Scientist: How does this 78-residue minibinder sit on endoribonuclease YbeY from the Parcubacteria group?

Target: MASIGLEGERLGRLAKEALVFLGQKDSYIEVNLVNGSVMKSLNARFRGKNQTTNVLSFGASKVFPKLPKKAKKFLGEVYLDPAYIKSRGENLEHLLIHGLLHLLDFSHERYDDRIKMERLENKLLKWQKIKS

Starting design: MTDEELLAQLDKLQEEVEAAKIAPSHRHKARQMIQVGRDMVAQGRPAEDVQQLIDVAKKYFKLTKKEAGENGGYGLDN

Here is the predicted structure of the unmutated complex.
């Protein structure tokens, strides 16, 4: 997969920087870039939908009898289909940030912050644009 | 890459997943990813797509082992 190395590394760095910006420097996510065939298969298996999609997010297990003291906290995974995203005129970085914020919201078990999440998405996108 | 080579990778990964000391929910998801790969082979999907799925499953399993090792092991479900 010649196309995923550099892009995957860049998005991984973006995710790390976004987490630091959000005060979550001791957390991490896994970012995976997949083609539409693989995305469709994952979506069918885990969401029951026989179709591709732009992004899938899976939160890490939240049920633990005991949690580690100093380990970095794994929040979960985000899967992105860059070709599909581009074909729809969508923004890859925006969808990564969107998936990341949903993983953070999942760990807080709250959904009533949707408006705050949208504002935070826009703020992060502006910050990333200025930094580039 | 032949179907036999792809299935051998999936079989090896499954053996590793079953032997690992990881959270039961993470083991279940790894099993499901492996099954997606097997289904893709049975469906005659292109080898490169099956390999990408295998690579994704391997990365997920590696993370679950890292979490289990760094976290002192996940307890078994009660």
């Amino acid at each position: 997969m010649a196309s995923i190395g550099l892009e995957g590394e860049r998005l991984g760095r973006l995710a790390k920087e976004a987490l630091v910006f959000l005060g979550q420097k001791d957390s991490y996510i896994e970012v995976n870039l997949v083609n539409g065939s693989v995305m469709k298969s994952l979506n069918a298996r885990f969401r029951g939908k026989n179709q591709t999609t732009n992004v899938l997010s899976f939160g890490a297990s939240k049920v633990f009898p005991k949690l580690p003291k100093k380990a970095k906290k794994f929040l979960g995974e985000v899967y992105l289909d860059p070709a599909y995203i581009k074909s729809r005129g969508e923004n890859l970085e925006h969808l990564l940030i969107h998936g990341l914020l949903h993983l953070l919201d999942f760990s807080h078990e709250r959904y009533d912050d949707r408006i705050k999440m949208e504002r935070l998405e826009n703020k992060l996108l502006k910050w990333q644009k200025i930094k580039s | 890459m032949t179907d036999e080579e792809l299935l051998a990778q999936l079989d090896k990964l499954q053996e590793e997943v079953e032997a690992a000391k990881i959270a039961p929910s993470h083991r279940h998801k790894a099993r499901q990813m492996i099954q997606v790969g097997r289904d893709m082979v049975a469906q005659g999907r292109p080898a490169e797509d099956v390999q990408q799925l295998i690579d994704v499953a391997k990365k997920y399993f590696k993370l679950t082992k890292k979490e289990a090792g760094e976290n002192g092991g996940y307890g078994l479900d009660n």

Colleague: Its second and third helices make the interface. On helix 2, Lys29 lies against target Phe46 and Phe58 and forms a salt bridge with target Glu77. Helix 3 hydrogen-bonds to target Asn35 through Asp49 and Gln52, then runs across the target's strands toward its Phe74. Nothing here is measured; all structures and binding effects are computed predictions. Each variant builds on the best design so far, the baseline.

Scientist: Does Q32D/Q52K/L63I reduce the binder's affinity?

Colleague: Yes, it is predicted to. In the baseline, Gln32 meets target Phe46, Gln52 hydrogen-bonds to target Asn35, and Leu63 rests on target Glu30 and Phe74. The variant has no reliable pose to show which change matters.

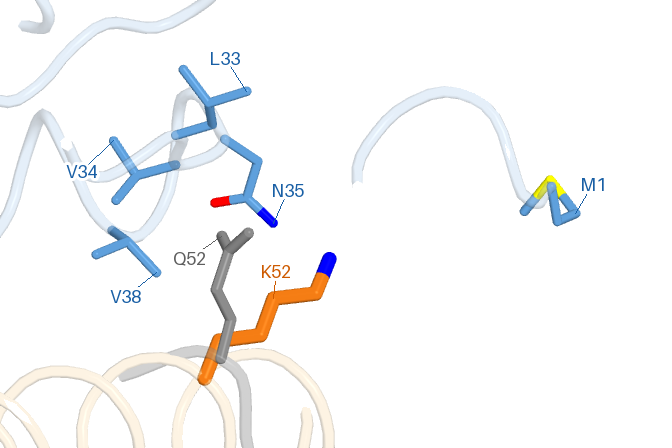
Q52K near target Val34, Asn35 and Val38, with the old side chain gray, the new one orange and target residues blue. Only one of the repeated predictions is pictured each time, with dashes for its possible hydrogen bonds; a bond that most other predictions lack is treated as absent in the text.

Scientist: After D49I/E67F, does it bind more or less avidly?

Colleague: Less avidly, the prediction suggests, and its placement is uncertain. Binder Asp49 hydrogen-bonds to target Asn35 and Ser37, and binder Glu67 to target Tyr28. Neither hydrophobic replacement can form those bonds.

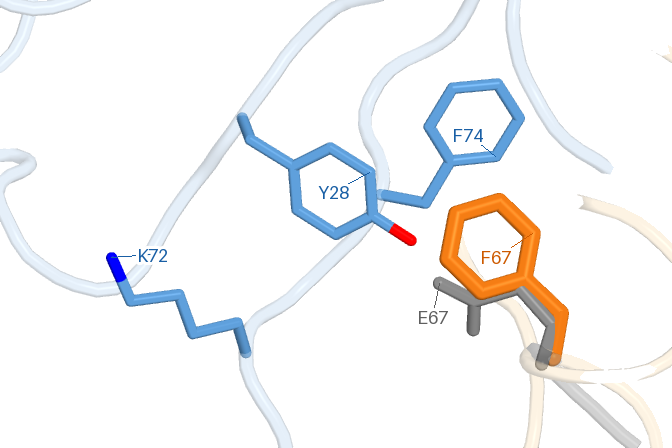
E67F, overlaid on the baseline pose, near target Tyr28 and Phe74.

Scientist: How does Y60K/E70F bind compared with the baseline?

Colleague: More weakly, as modelled, with no dependable pose. Binder Tyr60 lies against target Glu77, while binder Glu70 has no steady partner. Lysine could in principle pair with Glu77, but no benefit shows in this combination.

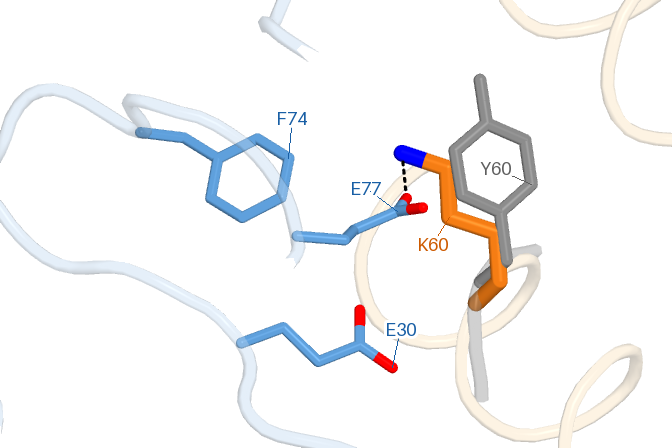
Y60K near target Glu30, Phe74 and Glu77.

Scientist: Would you estimate that K29I/E48F improves, impairs or maintains binding?

Colleague: It likely impairs it, by the prediction. Binder Glu48 has no stable contact, so suspicion falls on losing Lys29's salt bridge to target Glu77. Without a trustworthy pose, that remains an inference.

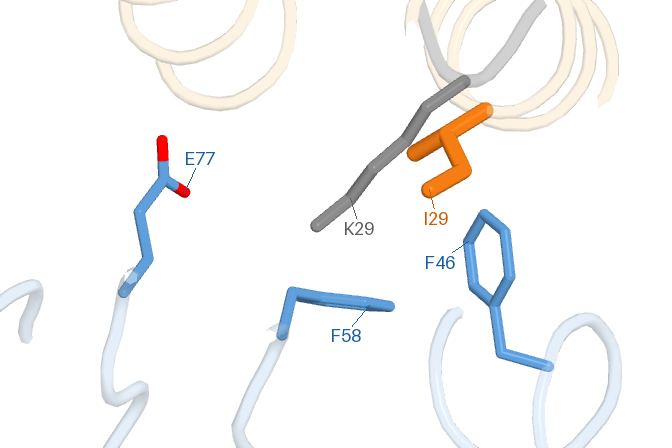
K29I near target Phe46, Phe58 and Glu77.

Scientist: Tell me what K29Y/L53M does to affinity.

Colleague: It lowers predicted affinity and leaves the pose unresolved. Tyrosine might suit the two target phenylalanines beside binder Lys29, but it lacks the positive charge. Binder Leu53 only grazes target Val38 and Leu42, and methionine's effect there is unknown.

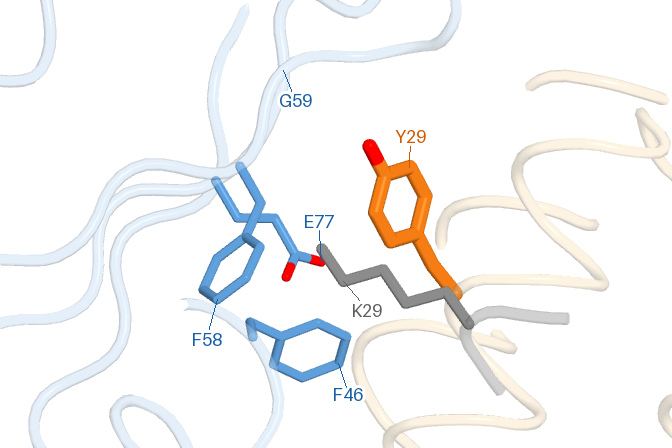
K29Y beside target Phe46, Phe58 and Glu77.

Scientist: Does K29I/M40N reduce affinity?

Colleague: Yes, computed affinity drops, and no clear pose emerges. Isoleucine again removes the charge facing target Glu77. Asparagine also shortens binder Met40, which only just reaches target Ser37, Val38 and Ser41.

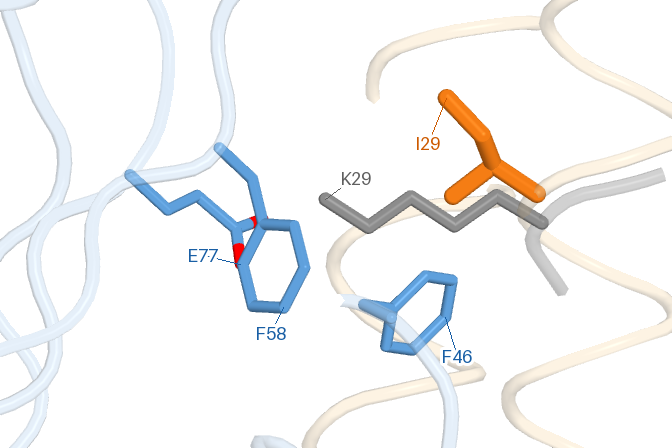
K29I with target Phe46, Phe58 and Glu77.

Scientist: After M33Y/V36Y, is binding more or less avid?

Colleague: Less avid, in the model. Binder Met33 rests on target Phe46, and binder Val36 on target Arg45. Two bulky rings may crowd that target helix, though the variant cannot be placed with confidence.

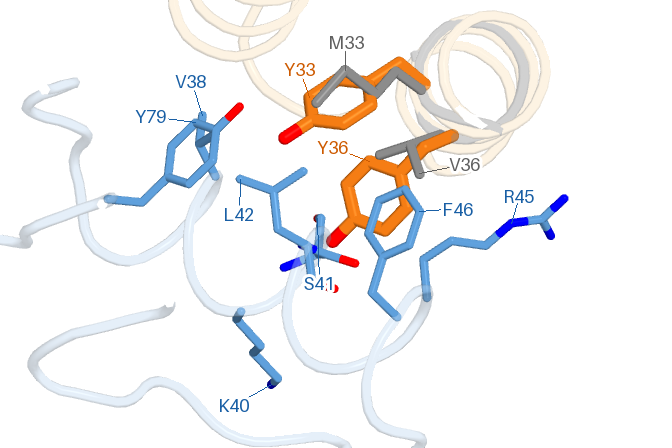
M33Y/V36Y, overlaid on the baseline pose, near target Ser41, Arg45 and Phe46.

Scientist: Describe how V36R/Q52N/L53G binds relative to the baseline.

Colleague: It is expected to bind more weakly, with an uncertain pose. Arginine at binder position 36 could repel target Arg45, asparagine has less reach toward target Asn35, and glycine tends to destabilize helices. Any of these could contribute.

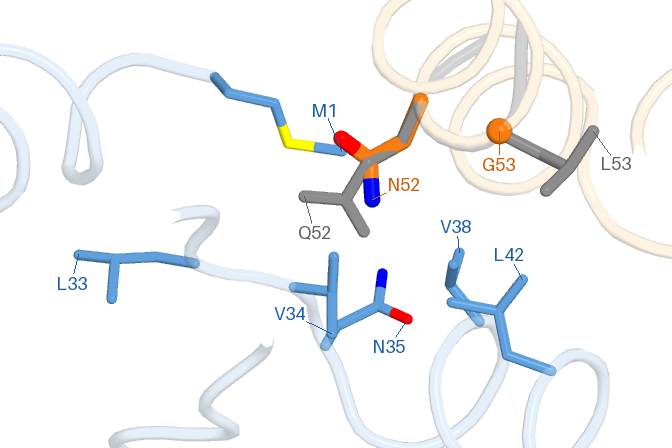
Q52N/L53G, overlaid on the baseline pose, near target Asn35, Val38 and Leu42.

Scientist: Does V56L/Y60N/E67I improve, impair or maintain binding?

Colleague: It is predicted to improve it greatly, and becomes the baseline. Where Val56 meets only target Tyr79, the longer Leu56 also reaches target Asn32 and Val34. Binder Asn60 hydrogen-bonds to target Glu77 in place of tyrosine's packing, and Ile67 trades a hydrogen bond to target Tyr28 for contact with target Phe74.

The binder shifts, its Lys29 gaining a hydrogen bond to target Tyr79 and its Gln52 leaving target Val34. Fuller hydrophobic packing plausibly helps, but no single substitution can take the credit.

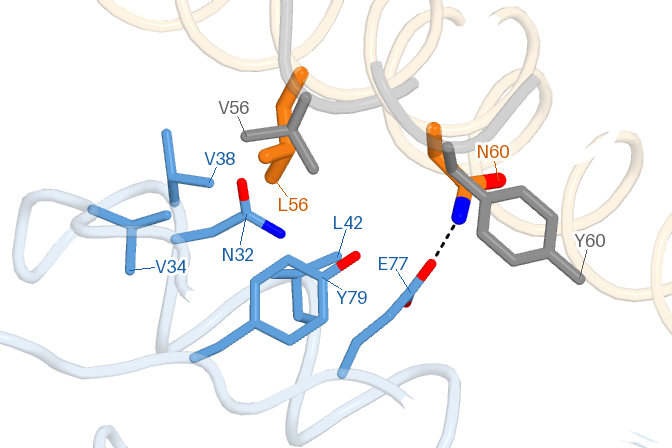
V56L/Y60N near target Asn32, Val34, Glu77 and Tyr79.

Scientist: What does L56Y/N78W do to affinity?

Colleague: It lowers modelled affinity sharply, leaving no convincing pose. Tyrosine may be too large for Leu56's place among target Asn32, Val34 and Tyr79. Binder Asn78 has no regular contact, though tryptophan there could also matter.

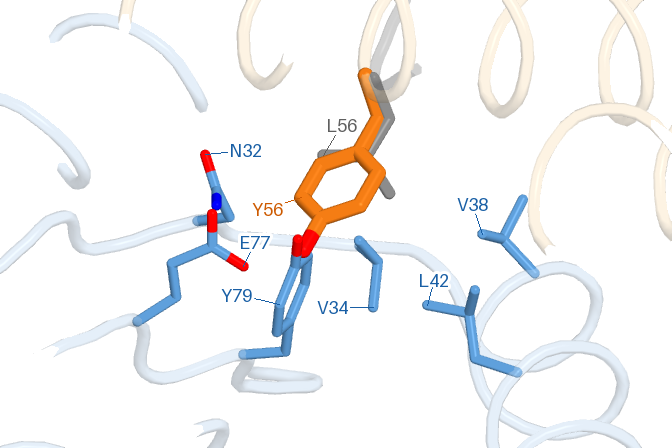
L56Y, overlaid on the baseline pose, near target Asn32, Val34 and Tyr79.

Scientist: Does V36Y/N60Y/E70G reduce affinity?

Colleague: Yes, the predicted loss is large and the placement unclear. Tyrosine may again crowd Val36's spot against target Ser41 and Arg45. The binder also gives up two hydrogen-bonding side chains: Asn60, paired with target Glu77, and Glu70, now paired with target Tyr28.

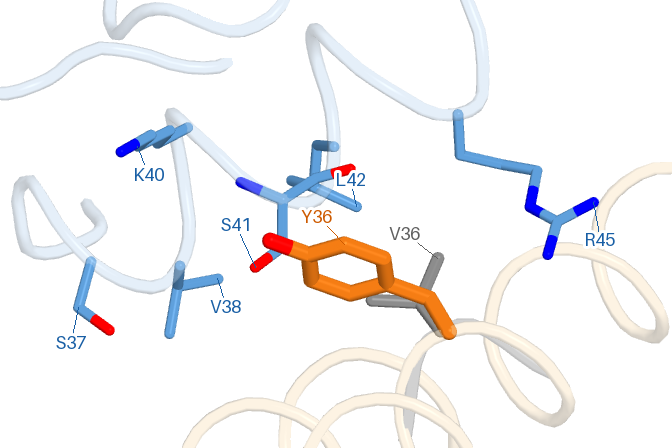
V36Y, overlaid on the baseline pose, near target Ser41 and Arg45.

Scientist: After R45V/N60Y/G69E, does it bind more or less avidly?

Colleague: More avidly, the model suggests, so all three carry forward. Binder Arg45's hydrogen bonds to target Ser37 and Ser41 give way to valine's faint touch on Ser37. Binder Tyr60 returns to packing against target Glu77, and position 69 still has no steady partner.

Elsewhere, binder Leu53 gains packing against target Val38, while Lys29 loses its bond to target Tyr79 and Gln32 its contact with target Arg45. These contacts do not readily explain the gain.

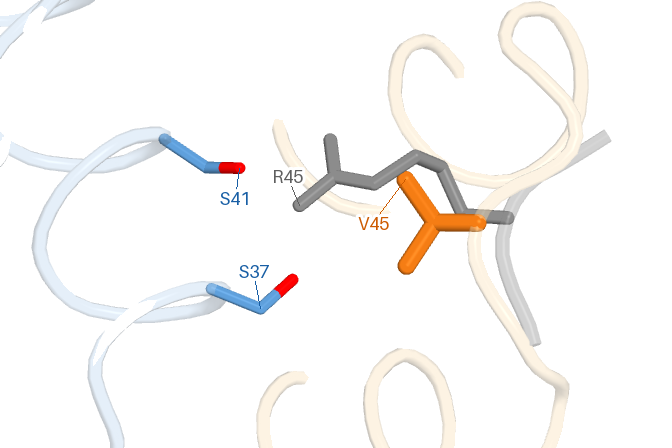
R45V near target Ser37 and Ser41.

Scientist: How does M40Q/D49T/N71E compare with the baseline?

Colleague: It is computed to bind far more weakly, without a settled pose. Binder Met40 now sits against target Val38 and Ser41, where glutamine would be more polar. Threonine may not reproduce Asp49's hydrogen bond to target Asn35. Binder Asn71 merely brushes target Ala71, so the effect of a charge there is unclear.

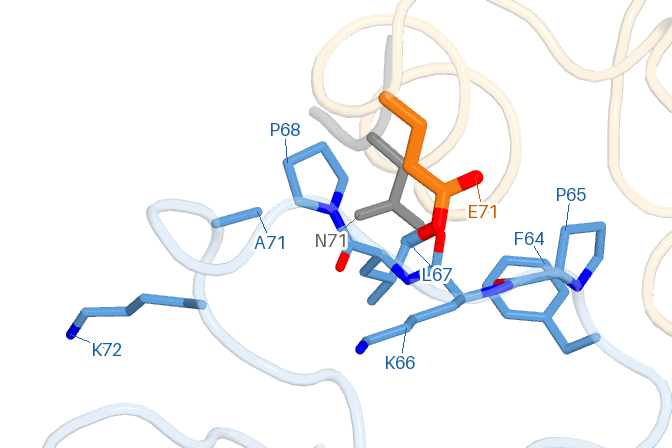
N71E near target Pro68, Ala71 and Lys72.

Scientist: Is Q52D/L56V/Y60L likely to improve, impair or maintain binding?

Colleague: It is expected to impair it severely. Binder Asp52 loses glutamine's hydrogen bonds to target Asn35 and only skims that residue and target Val38. Binder Val56 keeps target Tyr79 but loses Asn32, while Leu60 still meets target Glu77. Binder Met33 gains target Leu42, and Lys29 leaves target Phe58. The shorter side chains at 52 and 56 seem to lack the necessary reach.

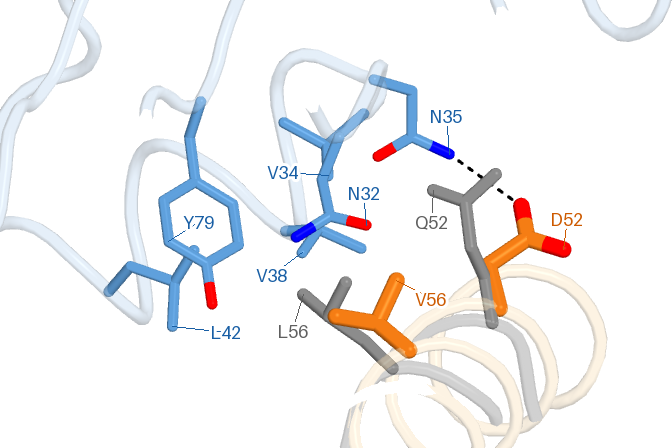
Q52D/L56V near target Asn32, Asn35, Val38 and Tyr79.

Scientist: Tell me what H26K/L76Y does to affinity.

Colleague: It raises predicted affinity and becomes the baseline. Neither original residue holds a steady contact. Tyr76, in the binder's tail, now nestles against target Phe64, Pro65, Leu67 and Phe74 and hydrogen-bonds to Phe74's backbone. Binder Lys26 only grazes target Ala60 and Phe74. Meanwhile, binder Asn71 gains target Pro68, and Leu53 loses target Val38.

A ring with a hydroxyl seems well suited to these hydrophobic loop residues and their backbone, although the two substitutions are not separated.

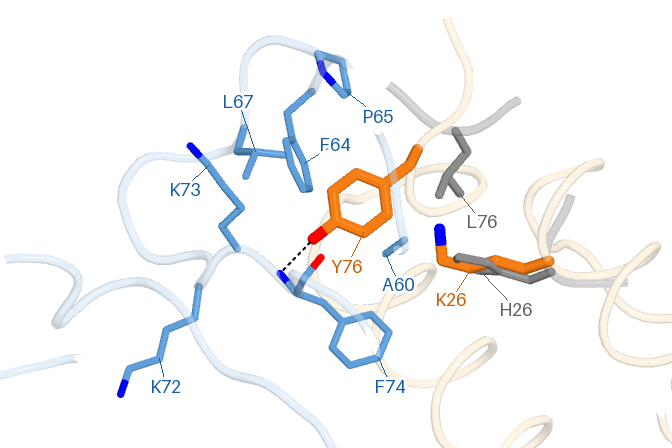
H26K/L76Y near target Ala60, Phe64, Pro65, Leu67 and Phe74.

Scientist: Does K29S/V36Y/Y76I reduce affinity?

Colleague: Yes, greatly, according to the prediction, and no credible pose remains. Serine cannot make Lys29's salt bridge to target Glu77, and tyrosine again adds bulk beside target Ser41 and Arg45. Isoleucine lacks both the ring and the hydroxyl that Tyr76 offers the target's loop.

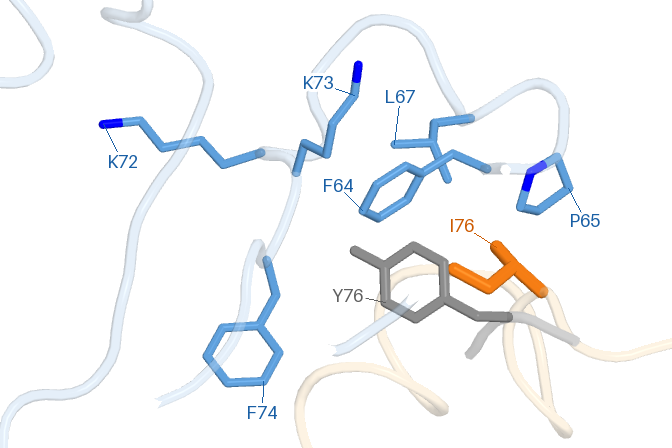
Y76I, overlaid on the baseline pose, near target Phe64, Pro65, Leu67 and Phe74.

Scientist: Which design ranks best overall?

Colleague: The one carrying H26K/R45V/V56L/E67I/G69E/L76Y, with Tyr60 as at the start. It is predicted to bind far better than the starting design, and its interface is modelled with confidence.

Final design: MTDEELLAQLDKLQEEVEAAKIAPSKRHKARQMIQVGRDMVAQGVPAEDVQQLIDLAKKYFKLTKKIAEENGGYGYDN

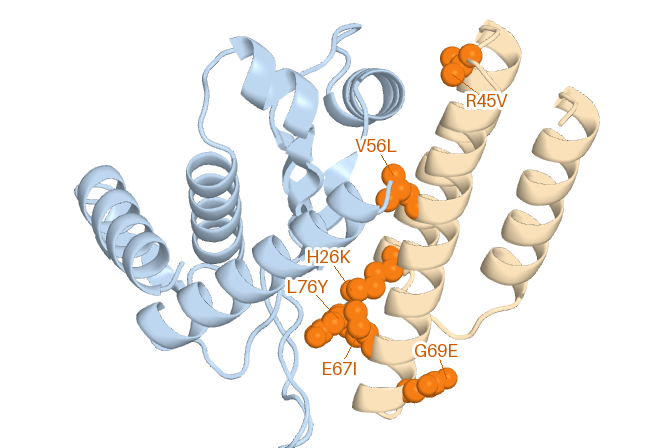
The whole final complex, with the target pale blue, the binder pale orange and side chains that differ from the start as orange spheres.

Scientist: What does this target want from a binder?

Colleague: On helix 2, the predictions favor Lys29, whose long chain lies against target Phe46 and Phe58 while its charge meets target Glu77. Binder Gln32, Met33, Gln35, a compact Val36 and Met40 cover the neighbouring target helix.

On helix 3, they favor hydrogen-bonding Asp49 and Gln52 at target Asn35, leucine at 56 against the target's strands, and aliphatic Leu63 and Ile67 at target Phe74. Binder Lys59, never varied, pairs with target Glu30. Position 60 appears to accept tyrosine or asparagine, and tyrosine at 76 extends the interface onto the target's hydrophobic loop.

They disfavor variants that replace binder Lys29, Asp49 or Gln52, or put large side chains at 36 or 56. Because the substitutions always come in groups, each of these preferences is an inference.